# Binding exposed strands and aromatic patches on an N-acetyltransferase domain

This site on an N-acetyltransferase domain-containing protein poses a double chemical problem. Its exposed strand backbone needs precisely placed hydrogen-bond partners, while the phenylalanines nearby offer an uneven, nonpolar surface to cover. All structures and outcomes described here come from computation, not measurement.

Target sequence: MYKVEALNNEGFPEEERIPLSEFLRYEEQEDANFFAFYHEKEFVGFAFAISNAQAFYVSFFAIMPHLRSHGYGGEIIEKLVNFYQRTMLLEIERLDEPCDNLEQRQARWEFYKSKGFRSSNAFLEYEDLSFEILYRGDSFDEEAYRDIFRRIQEENYFDFEIKHRRFSDY

Starting minibinder, 67 residues: MNIIEEFLSLRLKPPEGFGPFGNTDKAKRHLAKFFKEQIEELKEEEGEDSKNVKALKEMVKLLEESI

Here is the predicted structure of the unmutated complex.
């Protein structure tokens, strides 16, 4: 019944199919969306995305442990990019700071790089945490990223800063 | 061939206090709590067997197994 045909047609359940133009409305009416992904009725994983007219930001993205390394991560990324038709934004833990999980961080970076992501050379800083911002699209639109986080900031009462890589310090 | 054949989209407000922390254990616990609250509300509106309630339960399971 449904299958991939509904992301507009593209993977929505048949009882929730809506026209693509209505679903991809941008702007003041775009909200947080949680996506549950299935293969042959088995739950694969989910993503949490927040969007505006220029970009969408994936705040959380996870696959069931026993289904990892089966290609689902790349397929989910492709479906989200096709759904939003906008630059995809996310963060990863930094490779250039002390840590006890460097191999894991490198594997995540290599995975996203293999899926067309690039570093923005900008970092999201929140309390004592710092994350590297990655994007997939023609260019990194920092103001679009900031706009998404202003909405989160207003509803979640957290403070953040965006810092940039300083090449002159080397 | 591992093709994604179906997905559901749930429009929910961002959880209070939830930040853009990625996959930290703190974020996973926070999000699981938020989904549990949504499950209780959606059971009242849509019934325990709704696709949305089932999806949220799977999301909670994923988060808790990943901590």
């Amino acid at each position: 019944m449904y299958k991939v045909e509904a992301l507009n047609n593209e993977g929505f359940p048949e009882e929730e199919r809506i026209p693509l133009s209505e679903f991809l409305r941008y702007e003041e009416q775009e909200d947080a969306n949680f996506f549950a992904f299935y293969h042959e009725k088995e739950f694969v994983g989910f993503a949490f995305a927040i969007s505006n007219a220029q970009a969408f930001y994936v705040s959380f993205f996870a696959i069931m442990p026993h289904l990892r390394s089966h290609g689902y991560g790349g397929e989910i990324i492709e479906k989200l990019v096709n759904f939003y038709q906008r630059t995809m934004l996310l963060e990863i833990e930094r490779l250039d700071e002390p840590c006890d999980n460097l191999e894991q961080r490198q594997a995540r970076w290599e995975f996203y790089k293999s899926k067309g992501f690039r570093s923005s050379n900008a970092f999201l800083e929140y309390e004592d945490l710092s994350f590297e911002i990655l994007y997939r699209g023609d260019s990194f639109d920092e103001e679009a990223y900031r706009d998404i986080f202003r909405r989160i900031q207003e509803e979640n009462y957290f403070d953040f800063e965006i810092k940039h890589r300083r090449f002159s310090d080397y | 061939m591992n093709i994604i054949e179906e997905f559901l989209s749930l429009r929910l407000k961002p959880p209070e206090g939830f930040g853009p922390f990625g996959n930290t254990d703190k974020a996973k616990r926070h999000l699981a709590k938020f989904f549990k609250e949504q499950i209780e509300e959606l059971k009242e509106e849509e019934g325990e067997d709704s696709k949305n309630v089932k999806a949220l339960k799977e999301m909670v399971k994923l988060l808790e197994e990943s901590i």

The binder pairs a strand with the target backbone from A32 to Y38. A loop then passes target F48 and N156, and two helices cover target F34, F43, F46 and F60. Each variant edits the current lead, the best binder so far, and is compared with it.

## 1. L10->Q + F35->Q

Binder L10 pairs its backbone with target F34, and binder F35 rests against target F34 and F46. The variant ranks far lower, and its position on the target cannot be modelled reliably. Polar amides probably suit this oily region poorly, though neither edit can be singled out.

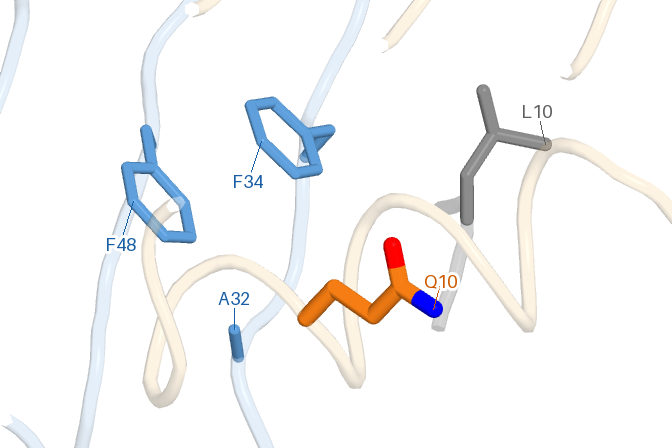
L10->Q is overlaid on the earlier pose, with the old side chain gray, the new one orange and target A32, F34 and F48 blue. The close-ups each come from a single predicted structure, whose polar contacts are dashed; the text goes by what most predictions agree on, which may be fewer bonds.

## 2. F18->A

In the binder loop, F18 lies against target F48 and hydrogen-bonds through its backbone to target N156. Alanine is inferior by the score. It keeps neither contact, suggesting that the ring both buries surface and positions the loop backbone.

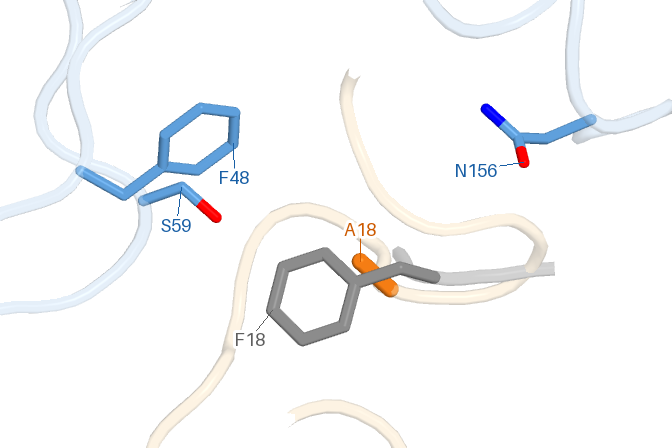
F18->A is shown with target F48, S59 and N156.

## 3. L8->Y + S9->V

On the binder strand, L8 pairs with target A36, while S9 hydrogen-bonds to target N33 and touches target F35. The ranking hardly moves. The tyrosine reaches target A6 and Y38, and the valine meets target L7, N33, F35 and F83. This packing may merely offset lost hydrogen bonds, including the serine's.

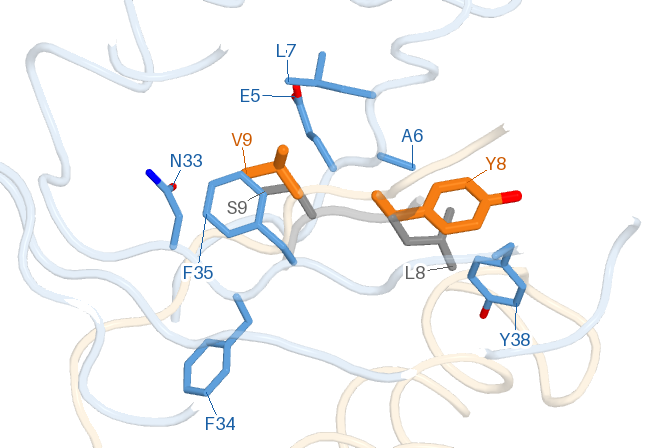
L8->Y + S9->V appear among target A6, L7, N33, F35 and Y38.

## 4. E5->D + F7->I

Binder E5 bonds to the backbone of target Y38 and E40, close to the latter's negative charge. Farther along the strand, F7 contacts target L7, F35, F37 and F83. This pair ranks higher and becomes the current lead.

Aspartate keeps both bonds and touches target H39, while isoleucine fits against target F35, F37 and K79. Reduced repulsion or isoleucine's preference for strands could explain the gain.

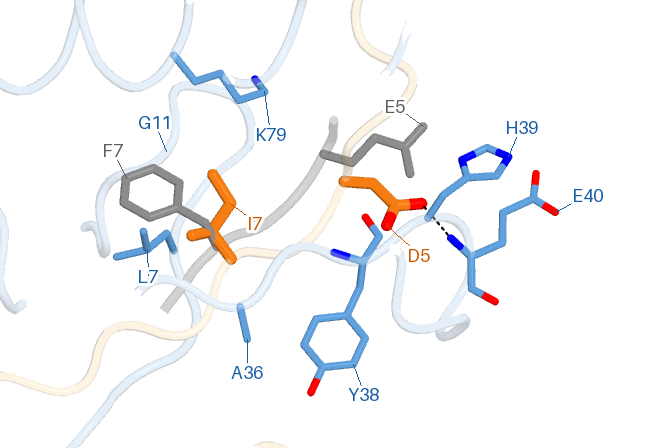
E5->D + F7->I are drawn with target L7, Y38, H39, E40 and K79.

## 5. L31->A + L42->H

In the binder's first helix, L31 covers target F34, F46 and F60, and L42 touches target M1. The result is inferior by the score. The binder shifts, alanine retains only target F60, and histidine finds no lasting partner. Lost hydrophobic packing at either position is a plausible cause.

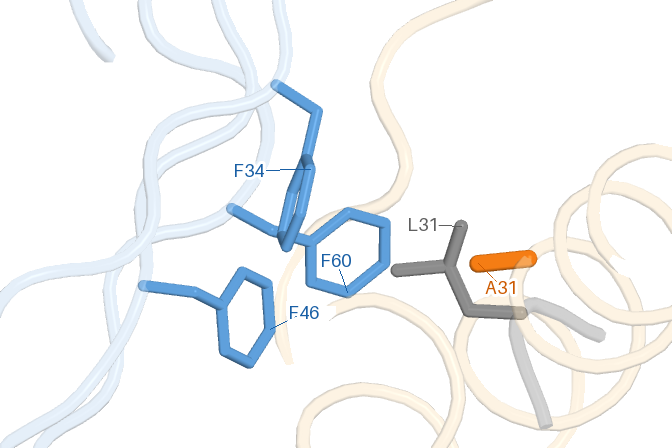
L31->A faces target F34, F46 and F60.

## 6. I3->S + P20->V

Binder I3 touches target Y72 and makes backbone hydrogen bonds to target H39 and E75. Binder loop residue P20 meets target L124 and F149. The variant ranks about level. Serine trades packing for a side-chain bond to target E75, and valine contacts target Y126 and F149, apparently an even exchange overall.

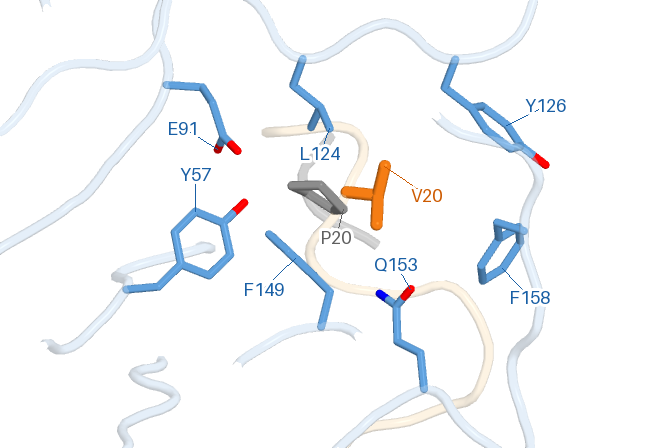
P20->V is shown near target L124, Y126 and F149.

## 7. P14->I + E58->D

Binder loop residue P14 sits against target A32, F48 and I152, while E58, in the second helix, leans on target F43. Superior by the score, this variant becomes the current lead.

Isoleucine now meets target I50 and I152. Aspartate stays against target F43 and adds a hydrogen bond to target Y38. Either the aliphatic fit or the new bond may be responsible.

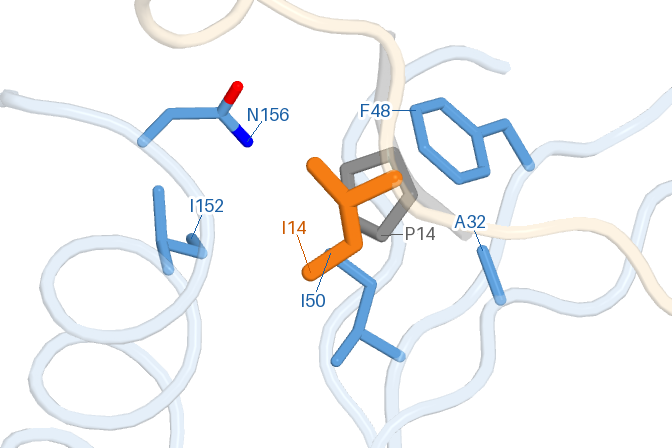
P14->I appears with target A32, F48, I50 and I152.

## 8. A55->M

From the binder's second helix, A55 only grazes target A36 and Y38. Methionine ranks lower. It reaches target F34, F35 and A36, but binder M59 loses its contact with target A36. The longer side chain probably competes for space its neighbor already uses.

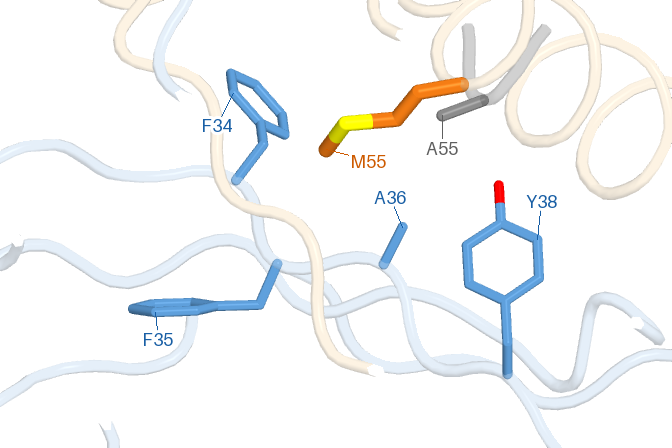
A55->M is drawn beside target F34, F35, A36 and Y38.

## 9. L10->F + G22->D

Binder L10 pairs with target F34, and loop residue G22 brushes target S59 and F60. Together the edits rank lower. Phenylalanine preserves the pairing and contacts target V4 and F34, while aspartate meets target F131. These added contacts do not explain the decline.

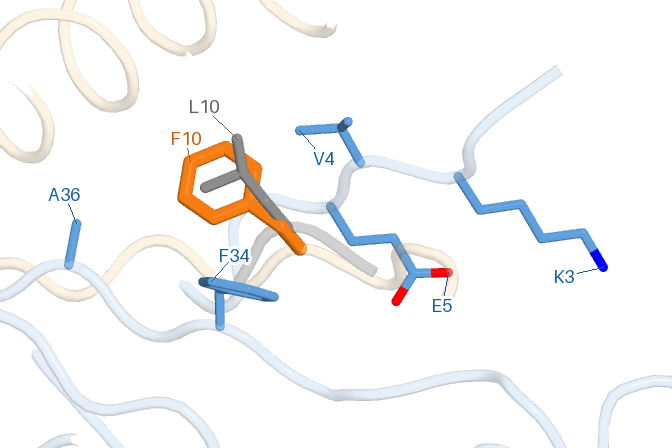
L10->F is shown with target K3, V4, E5, F34 and A36.

## 10. E6->Y

Binder E6 pairs backbone to backbone with target Y38. With tyrosine here, the design is far inferior by the score. The pose shifts and the new residue holds no stable target contact, so the bulky ring may be incompatible with this part of the strand pairing.

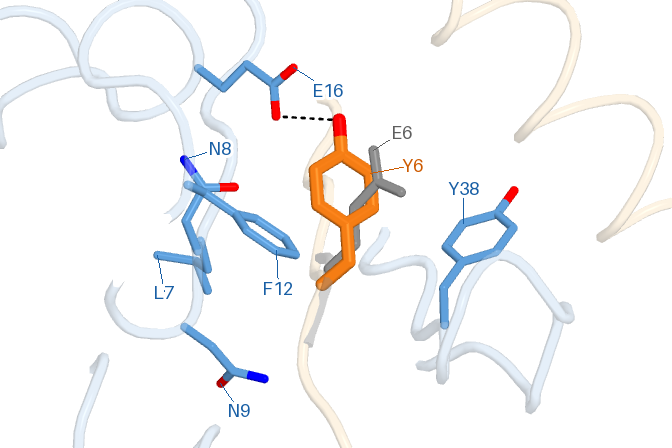
E6->Y appears near target L7, N9, F12 and Y38.

## 11. F21->K + G22->D

In the current lead, F21 nestles among target Y57, F149, I152 and F158, while G22 skims target S59 and F60. The ranking is essentially unchanged. Lysine turns toward target E91 and F131, perhaps replacing aromatic packing with charge attraction, and aspartate has no consistent partner. Tolerance of G22->D here casts suspicion on L10->F in variant 9, without isolating it.

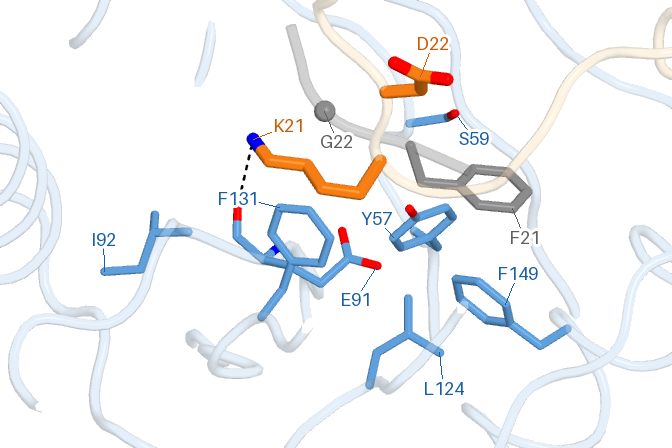
F21->K + G22->D are drawn among target Y57, S59, E91, F131 and F149.

## 12. I3->E + N23->H

Binder I3 touches target Y72 and bonds through its backbone to target H39 and E75; binder loop residue N23 rests on target F60. The variant ties, roughly, with the current lead. Glutamate packs against target H39 and keeps both bonds, which may matter more than the side chain. Histidine only grazes target E91.

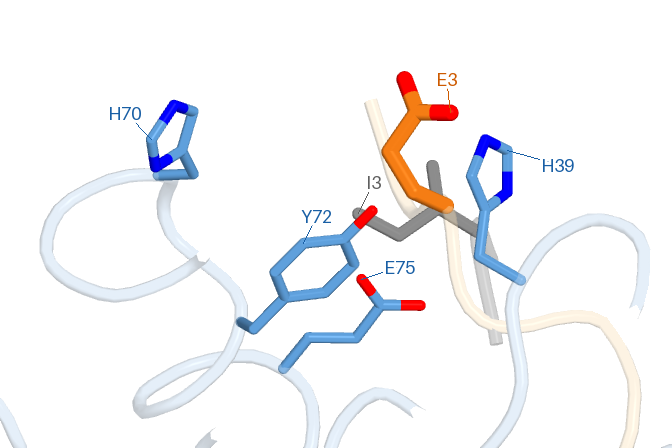
I3->E is shown with target H39, H70, Y72 and E75.

## 13. S9->N

Binder S9 hydrogen-bonds to target N33 and contacts target F35. Asparagine ranks higher and is carried into the current lead. It preserves both interactions, packs against target N33 and adds a backbone bond to target E5. The edit seems to help the binder strand pair with a second target strand along its other edge.

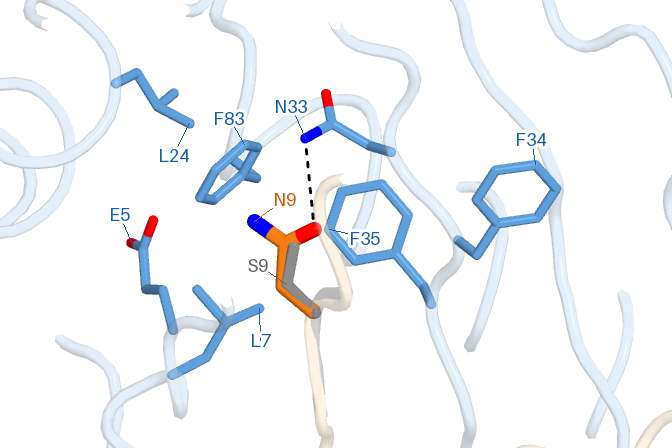
S9->N appears among target E5, L7, N33 and F35.

## 14. H30->R + L62->F

On the binder helices, H30 has no regular target partner, whereas L62 contacts target F43, F46, A62, I63 and M64. There is no clear change in rank. Arginine stays unengaged, and phenylalanine retains target F46, A62 and M64. Binder F18 gains packing as binder P15, F34 and F35 lose some, possibly balancing out.

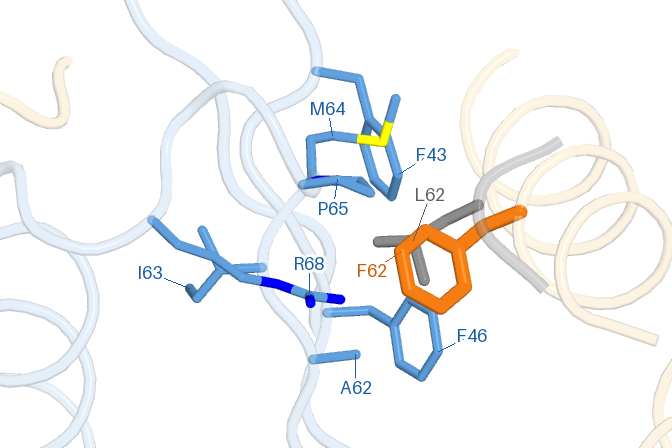
L62->F is drawn with target F43, F46, A62, I63 and M64.

## 15. E16->P

Binder loop residue E16 makes only glancing contact with target E155 and N156. Proline ranks about the same. It remains just as peripheral, suggesting that the loop accepts its rigidity and has little need for the charge.

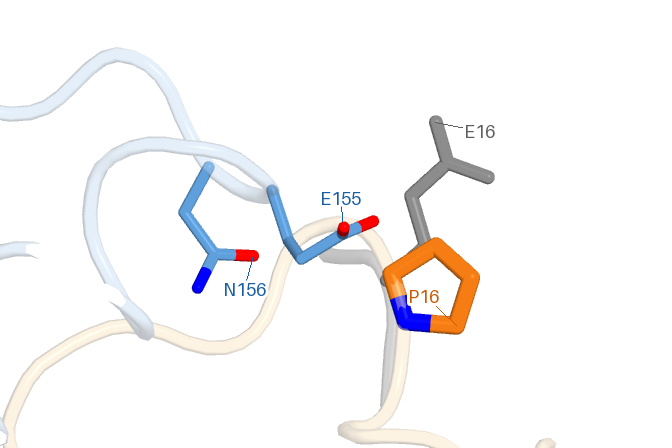
E16->P is shown beside target E155 and N156.

## 16. N2->S + L8->V

Binder N2 hydrogen-bonds to target K79, and binder L8 pairs with target A36. The variant is neither superior nor inferior by the score. Serine bonds to target E75 and K79, and valine keeps the pairing. As with tyrosine earlier, position 8 appears to work mainly through its backbone.

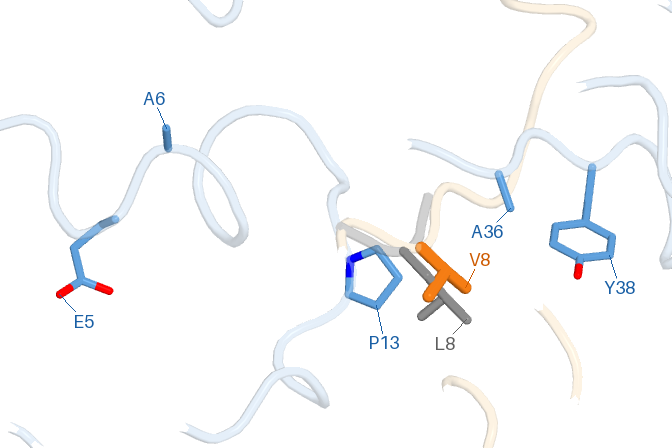
L8->V appears with target A6, A36 and Y38.

## 17. N23->Q

Binder N23 now lies at the fringe of target F60 and R108. Glutamine leaves the rank about where it was. The longer amide rests against target R108, a contact apparently too minor to matter.

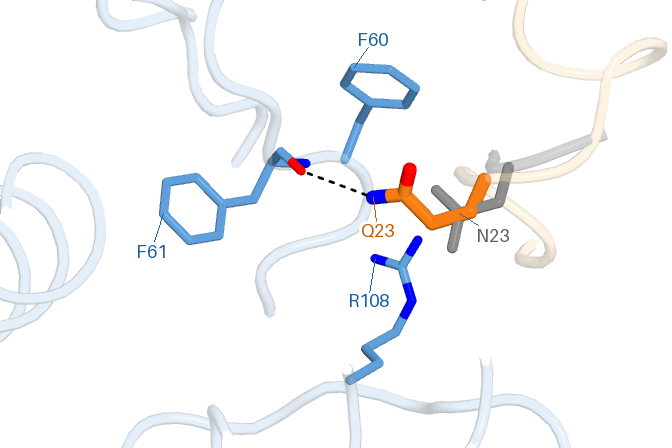
N23->Q is drawn near target F60, F61 and R108.

## 18. L10->V + N23->Q

Binder L10 pairs with target F34 and now touches target V4, while binder N23 brushes target F60 and R108. This combination ranks far lower.

Valine keeps the pairing but packs against target F34 instead of V4. Glutamine meets target F131, and binder P20 loses target Y126. Since N23->Q alone is neutral, L10->V is the likely cause, perhaps because its shorter, branched shape fits poorly between the target strands.

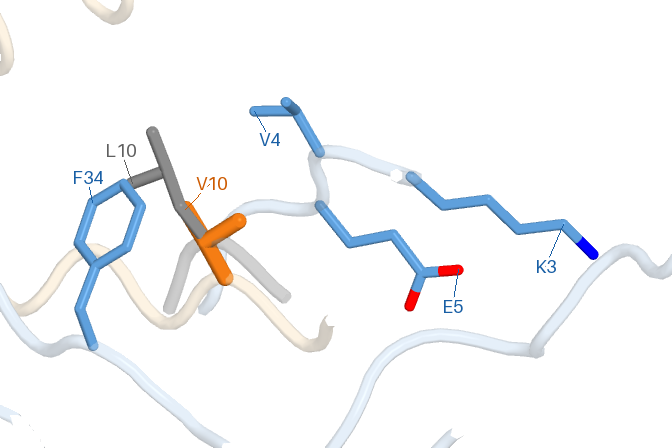
L10->V is shown with target K3, V4, E5 and F34.

## The final design

The overall best is variant 13, carrying E5->D + F7->I + S9->N + P14->I + E58->D. It ranks far higher than the start, and its interface is predicted with confidence.

Final sequence: MNIIDEILNLRLKIPEGFGPFGNTDKAKRHLAKFFKEQIEELKEEEGEDSKNVKALKDMVKLLEESI

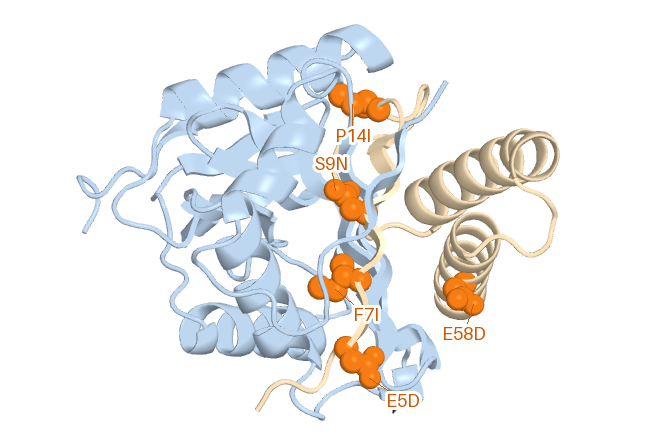
The final complex shows the target in pale blue and the binder in pale orange, with side chains changed from the start as orange spheres.

## What this target wants

The predictions favor a binder strand paired on both edges, with target A32 to Y38 on one side and target K3 to L7 on the other. Along it, they favor asparagine at position 9, aspartate at 5 together with isoleucine at 7, and retention of E6 and L10. Every replacement of L10, whether polar, larger or smaller, ranks lower, although each comes with a second edit.

Beyond the strand, the favored design covers the target's aromatic residues with nonpolar side chains. Binder I4 meets target F37 and Y72, binder F18 meets target F48, and binder L31, F35, M59 and L62 spread across target F34, F43, F46 and F60. Isoleucine at binder position 14 and a hydrogen-bonding aspartate at 58 are favored as a pair. Binder positions 3, 8, 16 and 23 appear permissive.

The predictions argue against trimming the large hydrophobic anchors or making them polar, and against tyrosine at binder position 6 or methionine at 55. Extra contacts alone are a poor guide to predicted binding, because a new side chain can gain them while displacing a neighbor.